# Fitting a minibinder around a tyrosine loop of YbeY

A tyrosine sits on a loop of YbeY, just past the end of a strand, with hydrophobic and acidic residues for neighbors. This protein from a Ningiella species, a metal-dependent hydrolase involved in rRNA and ribosome maturation, is the target for a 65-residue minibinder.

Target sequence: MHIELQRVLAAGPTEADIQHWVEVALHHEQRENIELTLRIVDEAESMALNHQYRHKDYATNVLSFTYDIPAEVEIELLGDLVICAPVVQREAAEQGKSEQAHWAHMIVHGLLHLLGFDHLNDADAKEMEAHEISILMQLEFTNPYDISETEG

Starting binder: NGELFYVDPENDFGGIYLKKALKKLLKELESSKDRKSARTKRRIKLIKELLASKKGFKIRAPKAN

Co-folded model of the target and the binder:
Amino acid sequence: MHIELQRVLAAGPTEADIQHWVEVALHHEQRENIELTLRIVDEAESMALNHQYRHKDYATNVLSFTYDIPAEVEIELLGDLVICAPVVQREAAEQGKSEQAHWAHMIVHGLLHLLGFDHLNDADAKEMEAHEISILMQLEFTNPYDISETEG
Amino acid sequence: NGELFYVDPENDFGGIYLKKALKKLLKELESSKDRKSARTKRRIKLIKELLASKKGFKIRAPKAN
């Protein structure tokens, strides 16, 4: 497993924590030998990317980029995650969550998108959320979809 | 909607890394003992086509939370 970690600003979890969270999530999903890029950015870059690729005029917490590469190439690069540190920090404060818990949730959420999960309908959303909850609780975080959750 | 987008392998952070990973794989395949097999030749051809694309690397519309 390899994470190409890039920081536009000095923010977000340690590389050791990120590696641990991604390793647990990939093991939960029965995946091995995976590579990904994780880029921690400011609001300006998040907004520019969200505008360019999704036609939205605001910064967002996480963007997941999946490459359309022929399967016959057999490359192990899963894709890219772009996470906006100021948005994650603000959301954690607003929701009464620890920054570590909210960062882990955003990374796991983005990773599941790279693995092919989505939430376009209720059944897919419930499945994706169940995977998120299971992974995060294995990491000893609380259920992120519970408003009254506390840090463990 | 299935709208397709491209990332620039020279300037976009993920495109730069994917380009590096493809070049590494290409080097490994071209020096492989089975480099003359039909499967390896096809993989080499596909990687070279990806690296030569003037449009860059193809992605689907990114997903958000």
């Amino acid at each position: 497993m390899h994470i190409e970690l890039q920081r536009v600003l000095a923010a977000g979890p340690t590389e050791a924590d990120i590696q641990h969270w991604v390793e647990v999530a990939l093991h939960h999903e029965q995946r091995e030998n995976i590579e990904l890029t994780l880029r921690i950015v400011d609001e300006a870059e998040s907004m520019a990317l969200n505008h360019q690729y999704r036609h939205k005029d605001y910064a967002t917490n996480v963007l997941s980029f999946t490459y359309d590469i022929p399967a016959e190439v057999e490359i192990e690069l899963l894709g890219d995650l772009v996470i906006c540190a100021p948005v994650v920090q603000r959301e954690a404060a607003e929701q009464g969550k620890s920054e570590q818990a909210h960062w882990a949730h955003m990374i796991v959420h983005g990773l599941l998108h790279l693995l092919g999960f989505d939430h376009l309908n209720d059944a897919d959303a419930k499945e994706m959320e169940a995977h998120e909850i299971s992974i995060l609780m294995q990491l000893e975080f609380t259920n992120p979809y519970d408003i009254s959750e506390t840090e463990g | 909607n299935g709208e397709l987008f491209y990332v620039d392998p020279e300037n976009d952070f993920g495109g730069i890394y994917l380009k590096k990973a493809l070049k590494k794989l290409l080097k490994e395949l071209e020096s492989s003992k089975d480099r003359k097999s039909a499967r390896t030749k096809r993989r080499i051809k596909l990687i070279k086509e990806l690296l030569a694309s003037k449009k860059g690397f193809k992605i689907r519309a990114p997903k958000a939370n």

All structures and binding effects here are computed, and only experiments could confirm them. Each candidate carries mutations in the binder and is compared with the parent, the best design so far.

## The first helix and the target's sheet

The first candidate, F5I/L18R, is far less likely to bind, by the model. In the parent, Phe5 on the binder's first strand rests against the target's Tyr53, while Leu18 on its first helix nestles among the target's Tyr67, Ile69 and Leu77. The mutant cannot be placed on the target with confidence. Putting a charge into that greasy patch is a plausible cause, but the aromatic ring at position 5 disappears too. The parent stays.

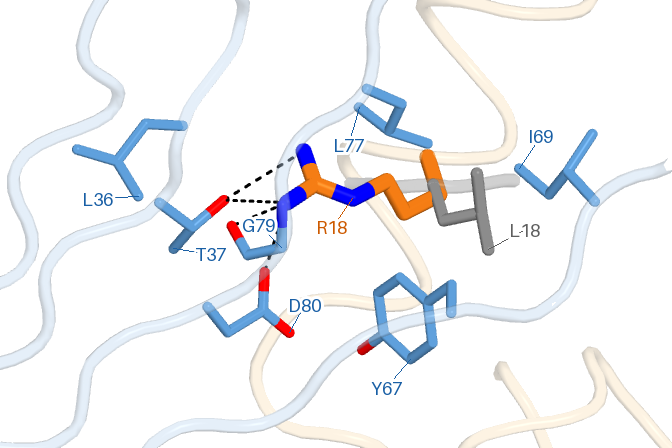
L18R near the target's Tyr67, Ile69 and Leu77, with the old side chain in gray, the new one in orange and target residues in blue. Only one of the repeated predictions is pictured each time, with dashes for its possible hydrogen bonds; the text goes by what most predictions agree on, which may be fewer bonds.

With Y17N/R39N, computed binding goes up. The binder's Tyr17 lay against the target's Glu4 and Leu77 and hydrogen-bonded to Glu35. The shorter Asn17 instead touches Thr37 and hydrogen-bonds to Gln6 and Asp80, a polar patch suited to an amide that can both donate and accept.

On the second helix, the binder's Arg39 gives up its salt bridge to the target's Glu74, and Asn39 finds no lasting partner. Elsewhere, the binder's Ala21 settles against Ile75 and Leu77, and its Lys24 pairs with Glu35. The two mutations cannot be judged separately, and both pass into the new parent.

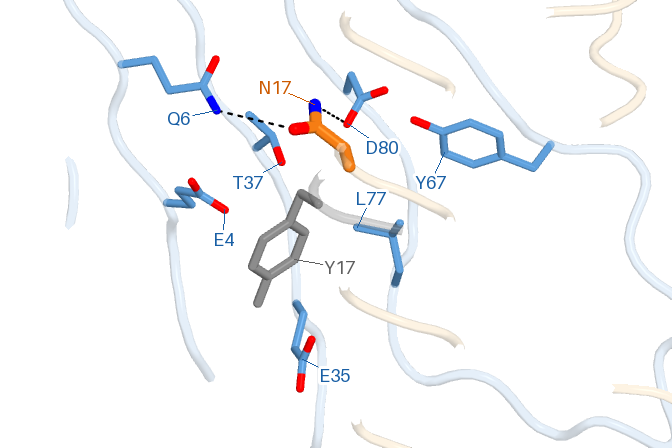
Y17N with the target's Gln6, Glu35, Thr37 and Asp80.

G14Q is expected to help. The binder's Gly14 offered only a backbone hydrogen bond to the target's Tyr67. Glutamine keeps it, leans against Phe65 and hydrogen-bonds to Tyr53, although that last bond comes and goes in later models. The side chain probably fills space that glycine left empty, and it also suits a helix better. This candidate becomes the parent.

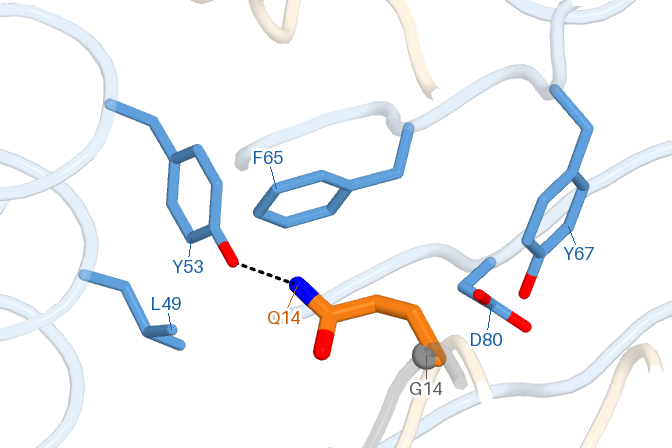
G14Q among the target's Tyr53, Phe65 and Tyr67.

## The second strand and the binder's tail

With A21I/I59G, computed binding goes down sharply. On the binder's second strand, Ile59 fitted against the target's aromatic cluster of Tyr53, Phe65 and Tyr67, whereas glycine only grazes the nearby chain. On the first helix, Ile21 keeps alanine's contact with the target's Ile75 but loses Leu77. Emptying the aromatic cluster and loosening the strand seems the likelier cause, though crowding at position 21 may contribute. Neither mutation is kept.

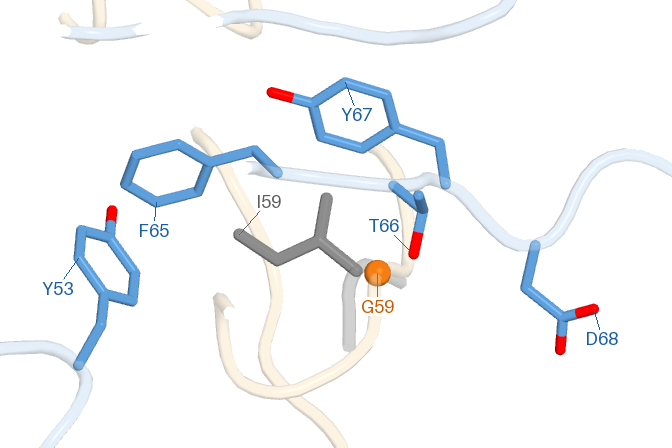
I59G beside the target's Tyr53, Phe65 and Tyr67.

The model rates Q14F/K63R much less likely to bind. The binder's Phe14 reaches the target's Leu49, Tyr53, Phe65 and Asp80, but the hydrogen bonds to Tyr53 and Tyr67 are gone. In the tail, Arg63 retains lysine's backbone bond to the target's Ser64 and its contact with His113 and Asp118, yet no longer forms the salt bridge to Asp118. The lost polar bonds at either position could outweigh the added hydrophobic contact. The parent is unchanged.

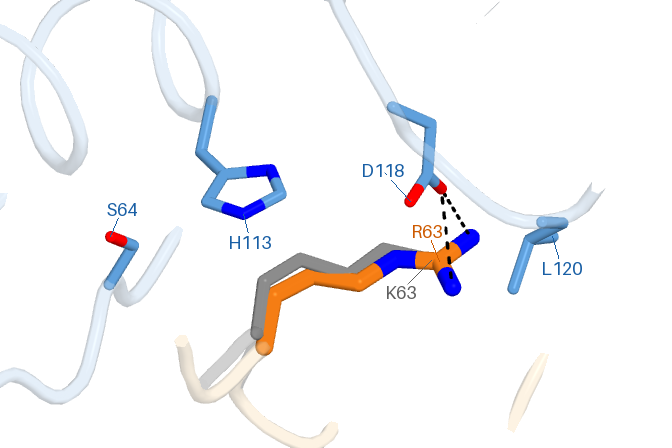
K63R near the target's Ser64, His113 and Asp118.

L50Q/K58L makes binding more likely, by the model. On the binder's second helix, Gln50 touches the target's Ile69 just as leucine did. On the second strand, Leu58 preserves the backbone hydrogen bond to the target's Asp68 while giving up lysine's side-chain contact and salt bridge. The contacts do not explain the gain, but that salt bridge appears dispensable. Both mutations are carried forward.

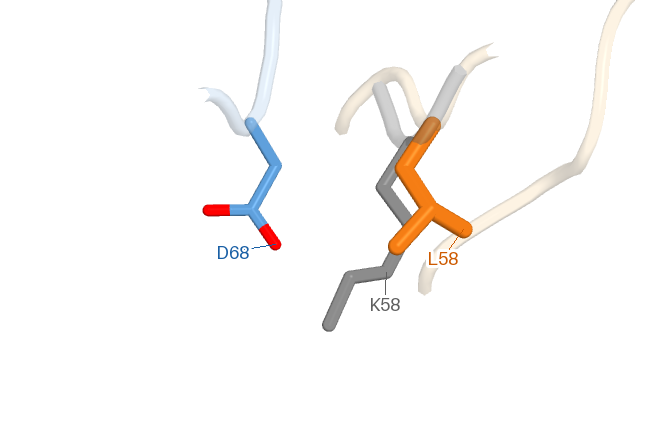
K58L next to the target's Asp68.

P62V is expected to hurt. The binder's Pro62 tucked against the target's Tyr53, Arg54, Leu63 and Phe65. Valine moves over to Ser64 and His113, making a backbone bond with the serine. The binder's Gln14 and Arg60 also lose their hydrogen bonds to the Tyr67 backbone. Proline's rigid ring probably steers the tail into place as well as filling the pocket, and it stays.

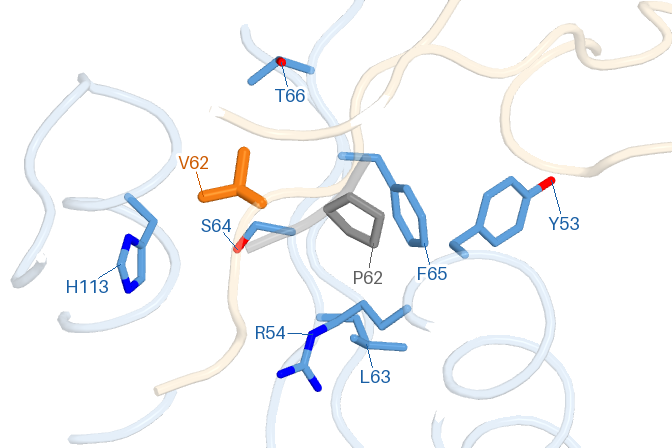
P62V with the target's Tyr53, Arg54, Ser64, Phe65 and His113.

## Hydrophobic contacts along the helices

For L4Y/F13W, computed binding goes down. The binder's Tyr4 touches the target's Asp68, as leucine did. The binder's Phe13, on the first helix, spanned the target's Arg39, Leu49, Phe65, Asp80 and Val82, but tryptophan loses Leu49 and Phe65. The larger ring may fit the hollow poorly, although an effect from position 4 cannot be excluded. The pair is dropped.

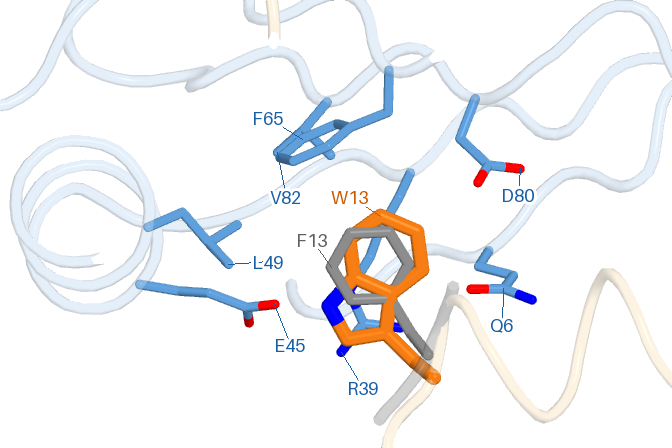
F13W among the target's Arg39, Leu49, Phe65, Asp80 and Val82.

L22M leaves computed binding about level. The binder's Leu22 touches the target's Ile75, and flexible methionine reaches Ile69 as well. Meanwhile the binder's Leu18 and Gln50 lose touch with Ile69, so contact seems to be redistributed with no net gain. The parent keeps leucine.

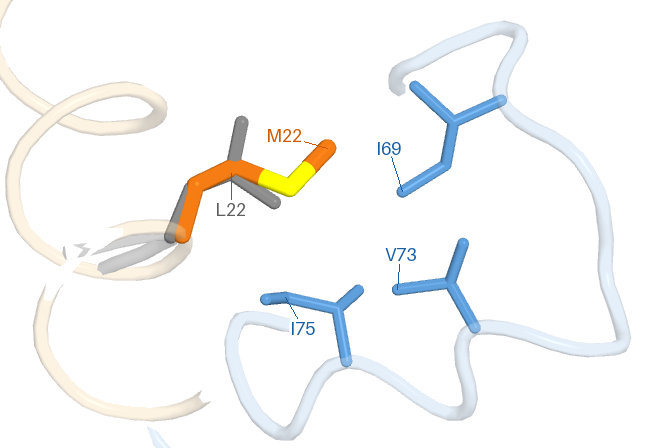
L22M near the target's Ile69, Val73 and Ile75.

By the model, L25F is less likely to bind. The binder's Leu25 sits against the target's Val73 and Ile75, and phenylalanine adds Glu74. However, the binder's Ala21 separates from Ile75, its Leu46 from Pro70 and its Phe13 from Phe65. The bulkier ring may nudge the helices out of their fit, and it is not adopted.

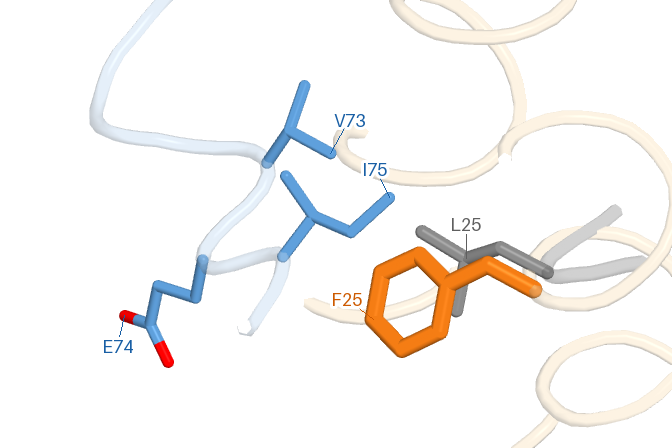
L25F against the target's Val73, Glu74 and Ile75.

N17S/I47L is expected to hurt badly. The binder's Asn17 hydrogen-bonded to the target's Gln6, Thr37 and Asp80, while serine hardly reaches them. On the second helix, Leu47 keeps isoleucine's contact with the target's Val73. The lost polar network is the more apparent explanation, though the paired mutation leaves that unproven. The parent remains.

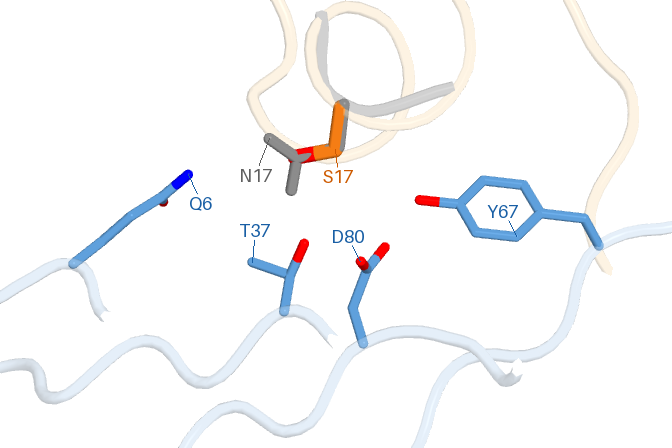
N17S facing the target's Gln6, Thr37 and Asp80.

## The strands and the surrounding surface

V7I/L58Y brings a large drop in computed binding. The binder's Val7 only brushed the target's Tyr53, whereas isoleucine meets Tyr67. The binder's Tyr58 keeps the backbone bond to the target's Asp68. Neither local change looks harmful, but the binder's Phe13 and Gln14 both lose the target's Phe65, and its Leu46 loses Pro70. Extra bulk on either strand may shift the whole fit, and both mutations are set aside.

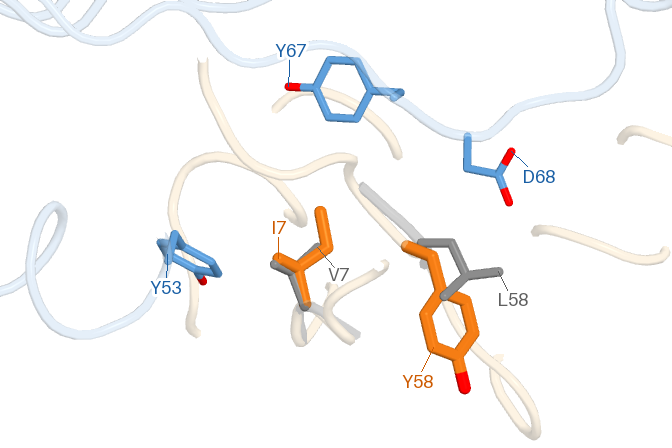
V7I/L58Y near the target's Tyr53, Tyr67 and Asp68.

F13L is less likely to bind, according to the model. Leucine holds on to the target's Arg39 but loses Leu49, Phe65, Asp80 and Val82. The binder's Asn17 also loses its hydrogen bond to Thr37. This single mutation suggests that the hollow needs the breadth of a phenyl ring, so Phe13 stays.

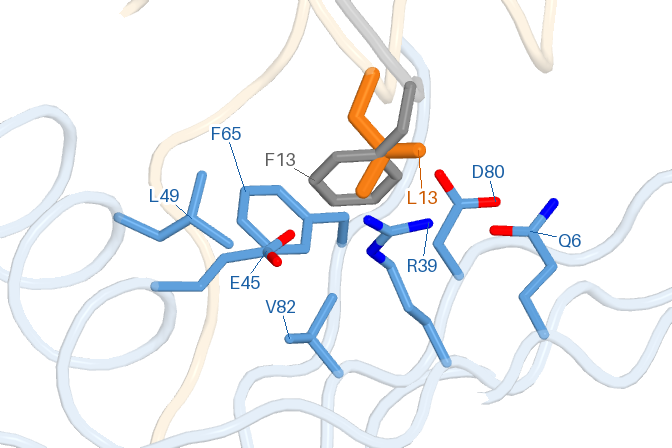
F13L with the target's Arg39, Leu49, Phe65, Asp80 and Val82.

L4K/R60M is expected to make little difference. The binder's Met60 keeps arginine's backbone bond to the target's Thr66 and its contact with Asp68, but loses the Asp68 salt bridge and the additional hydrogen bonds to Thr66 and the Tyr67 backbone. The binder's Lys4, where leucine merely touched Asp68, now forms a salt bridge with it. One charge may compensate for the other, or neither may matter much. The parent is retained.

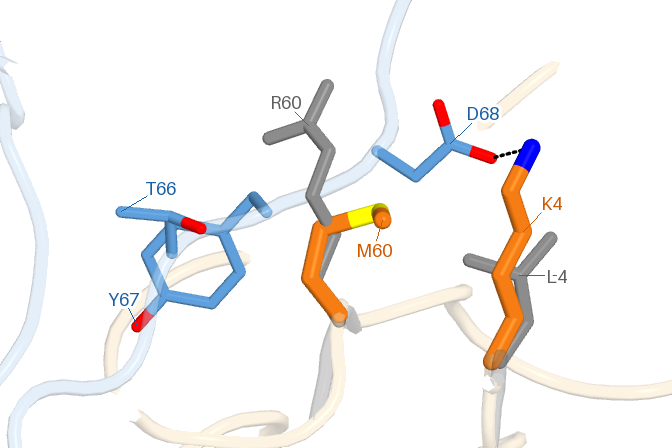
L4K/R60M around the target's Thr66, Tyr67 and Asp68.

With L22F, computed binding holds roughly steady. Like methionine, phenylalanine keeps the target's Ile75 and adds Ile69, while the binder's Gln50 loses Ile69. This position seems to accept hydrophobic side chains of several shapes without rewarding size. Leucine stays.

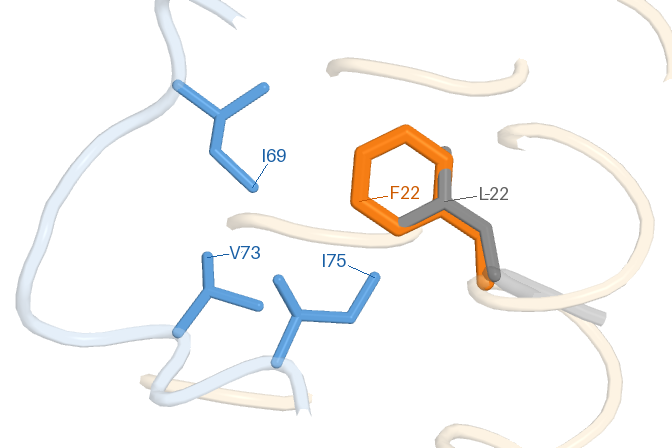
L22F beside the target's Ile69, Val73 and Ile75.

E3R leaves the design about as likely to bind, by the model. In the loop at the binder's N-terminus, glutamate and arginine each hydrogen-bond to the target's His55. Histidine can donate or accept, which may explain why reversing the charge matters so little. The mutation is not kept.

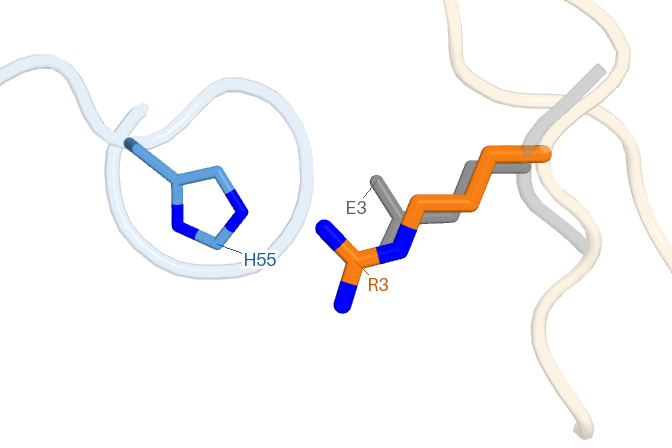
E3R next to the target's His55.

## What YbeY wants from a binder

The best design combines Y17N/R39N, G14Q and L50Q/K58L. Its modelled interface is confident, and it is far more likely to bind than the start, by the model.

Final binder: NGELFYVDPENDFQGINLKKALKKLLKELESSKDRKSANTKRRIKLIKEQLASKKGFLIRAPKAN

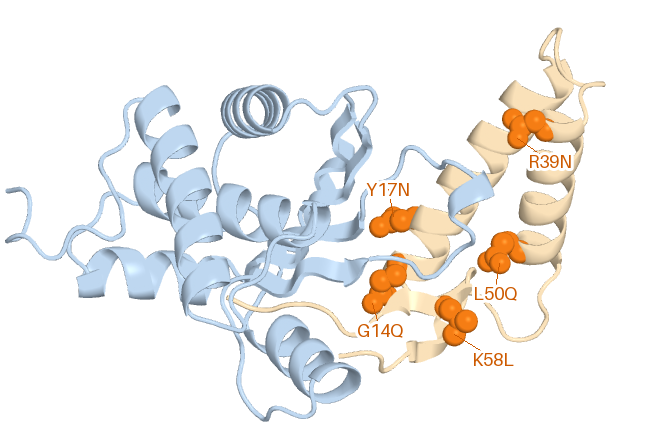
The final complex, with the target in pale blue, the binder in pale orange and side chains that differ from the start as orange spheres.

The predictions favor a binder that pairs its backbone with the target's Ser64, Thr66 and Asp68 while covering the aromatic cluster of Tyr53, Phe65 and Tyr67. Single mutations give the clearest guidance. In the models, the binder does best with a phenyl ring at 13, glutamine over glycine at 14, leucine over phenylalanine at 25, and proline at 62.

Paired mutations suggest, less firmly, an amide at binder position 17 for the target's Gln6, Thr37 and Asp80, and hydrophobic side chains at 18 and 59. Binder position 22 accepts several hydrophobic residues, and position 3 takes either charge.

The predictions argue against shrinking the final side chains at 13, 17 or 59, placing a charge at 18, or adding bulk where the fit is already close. Salt bridges to the target's Asp68 and Glu74 look less important than well-matched shape and hydrogen bonds.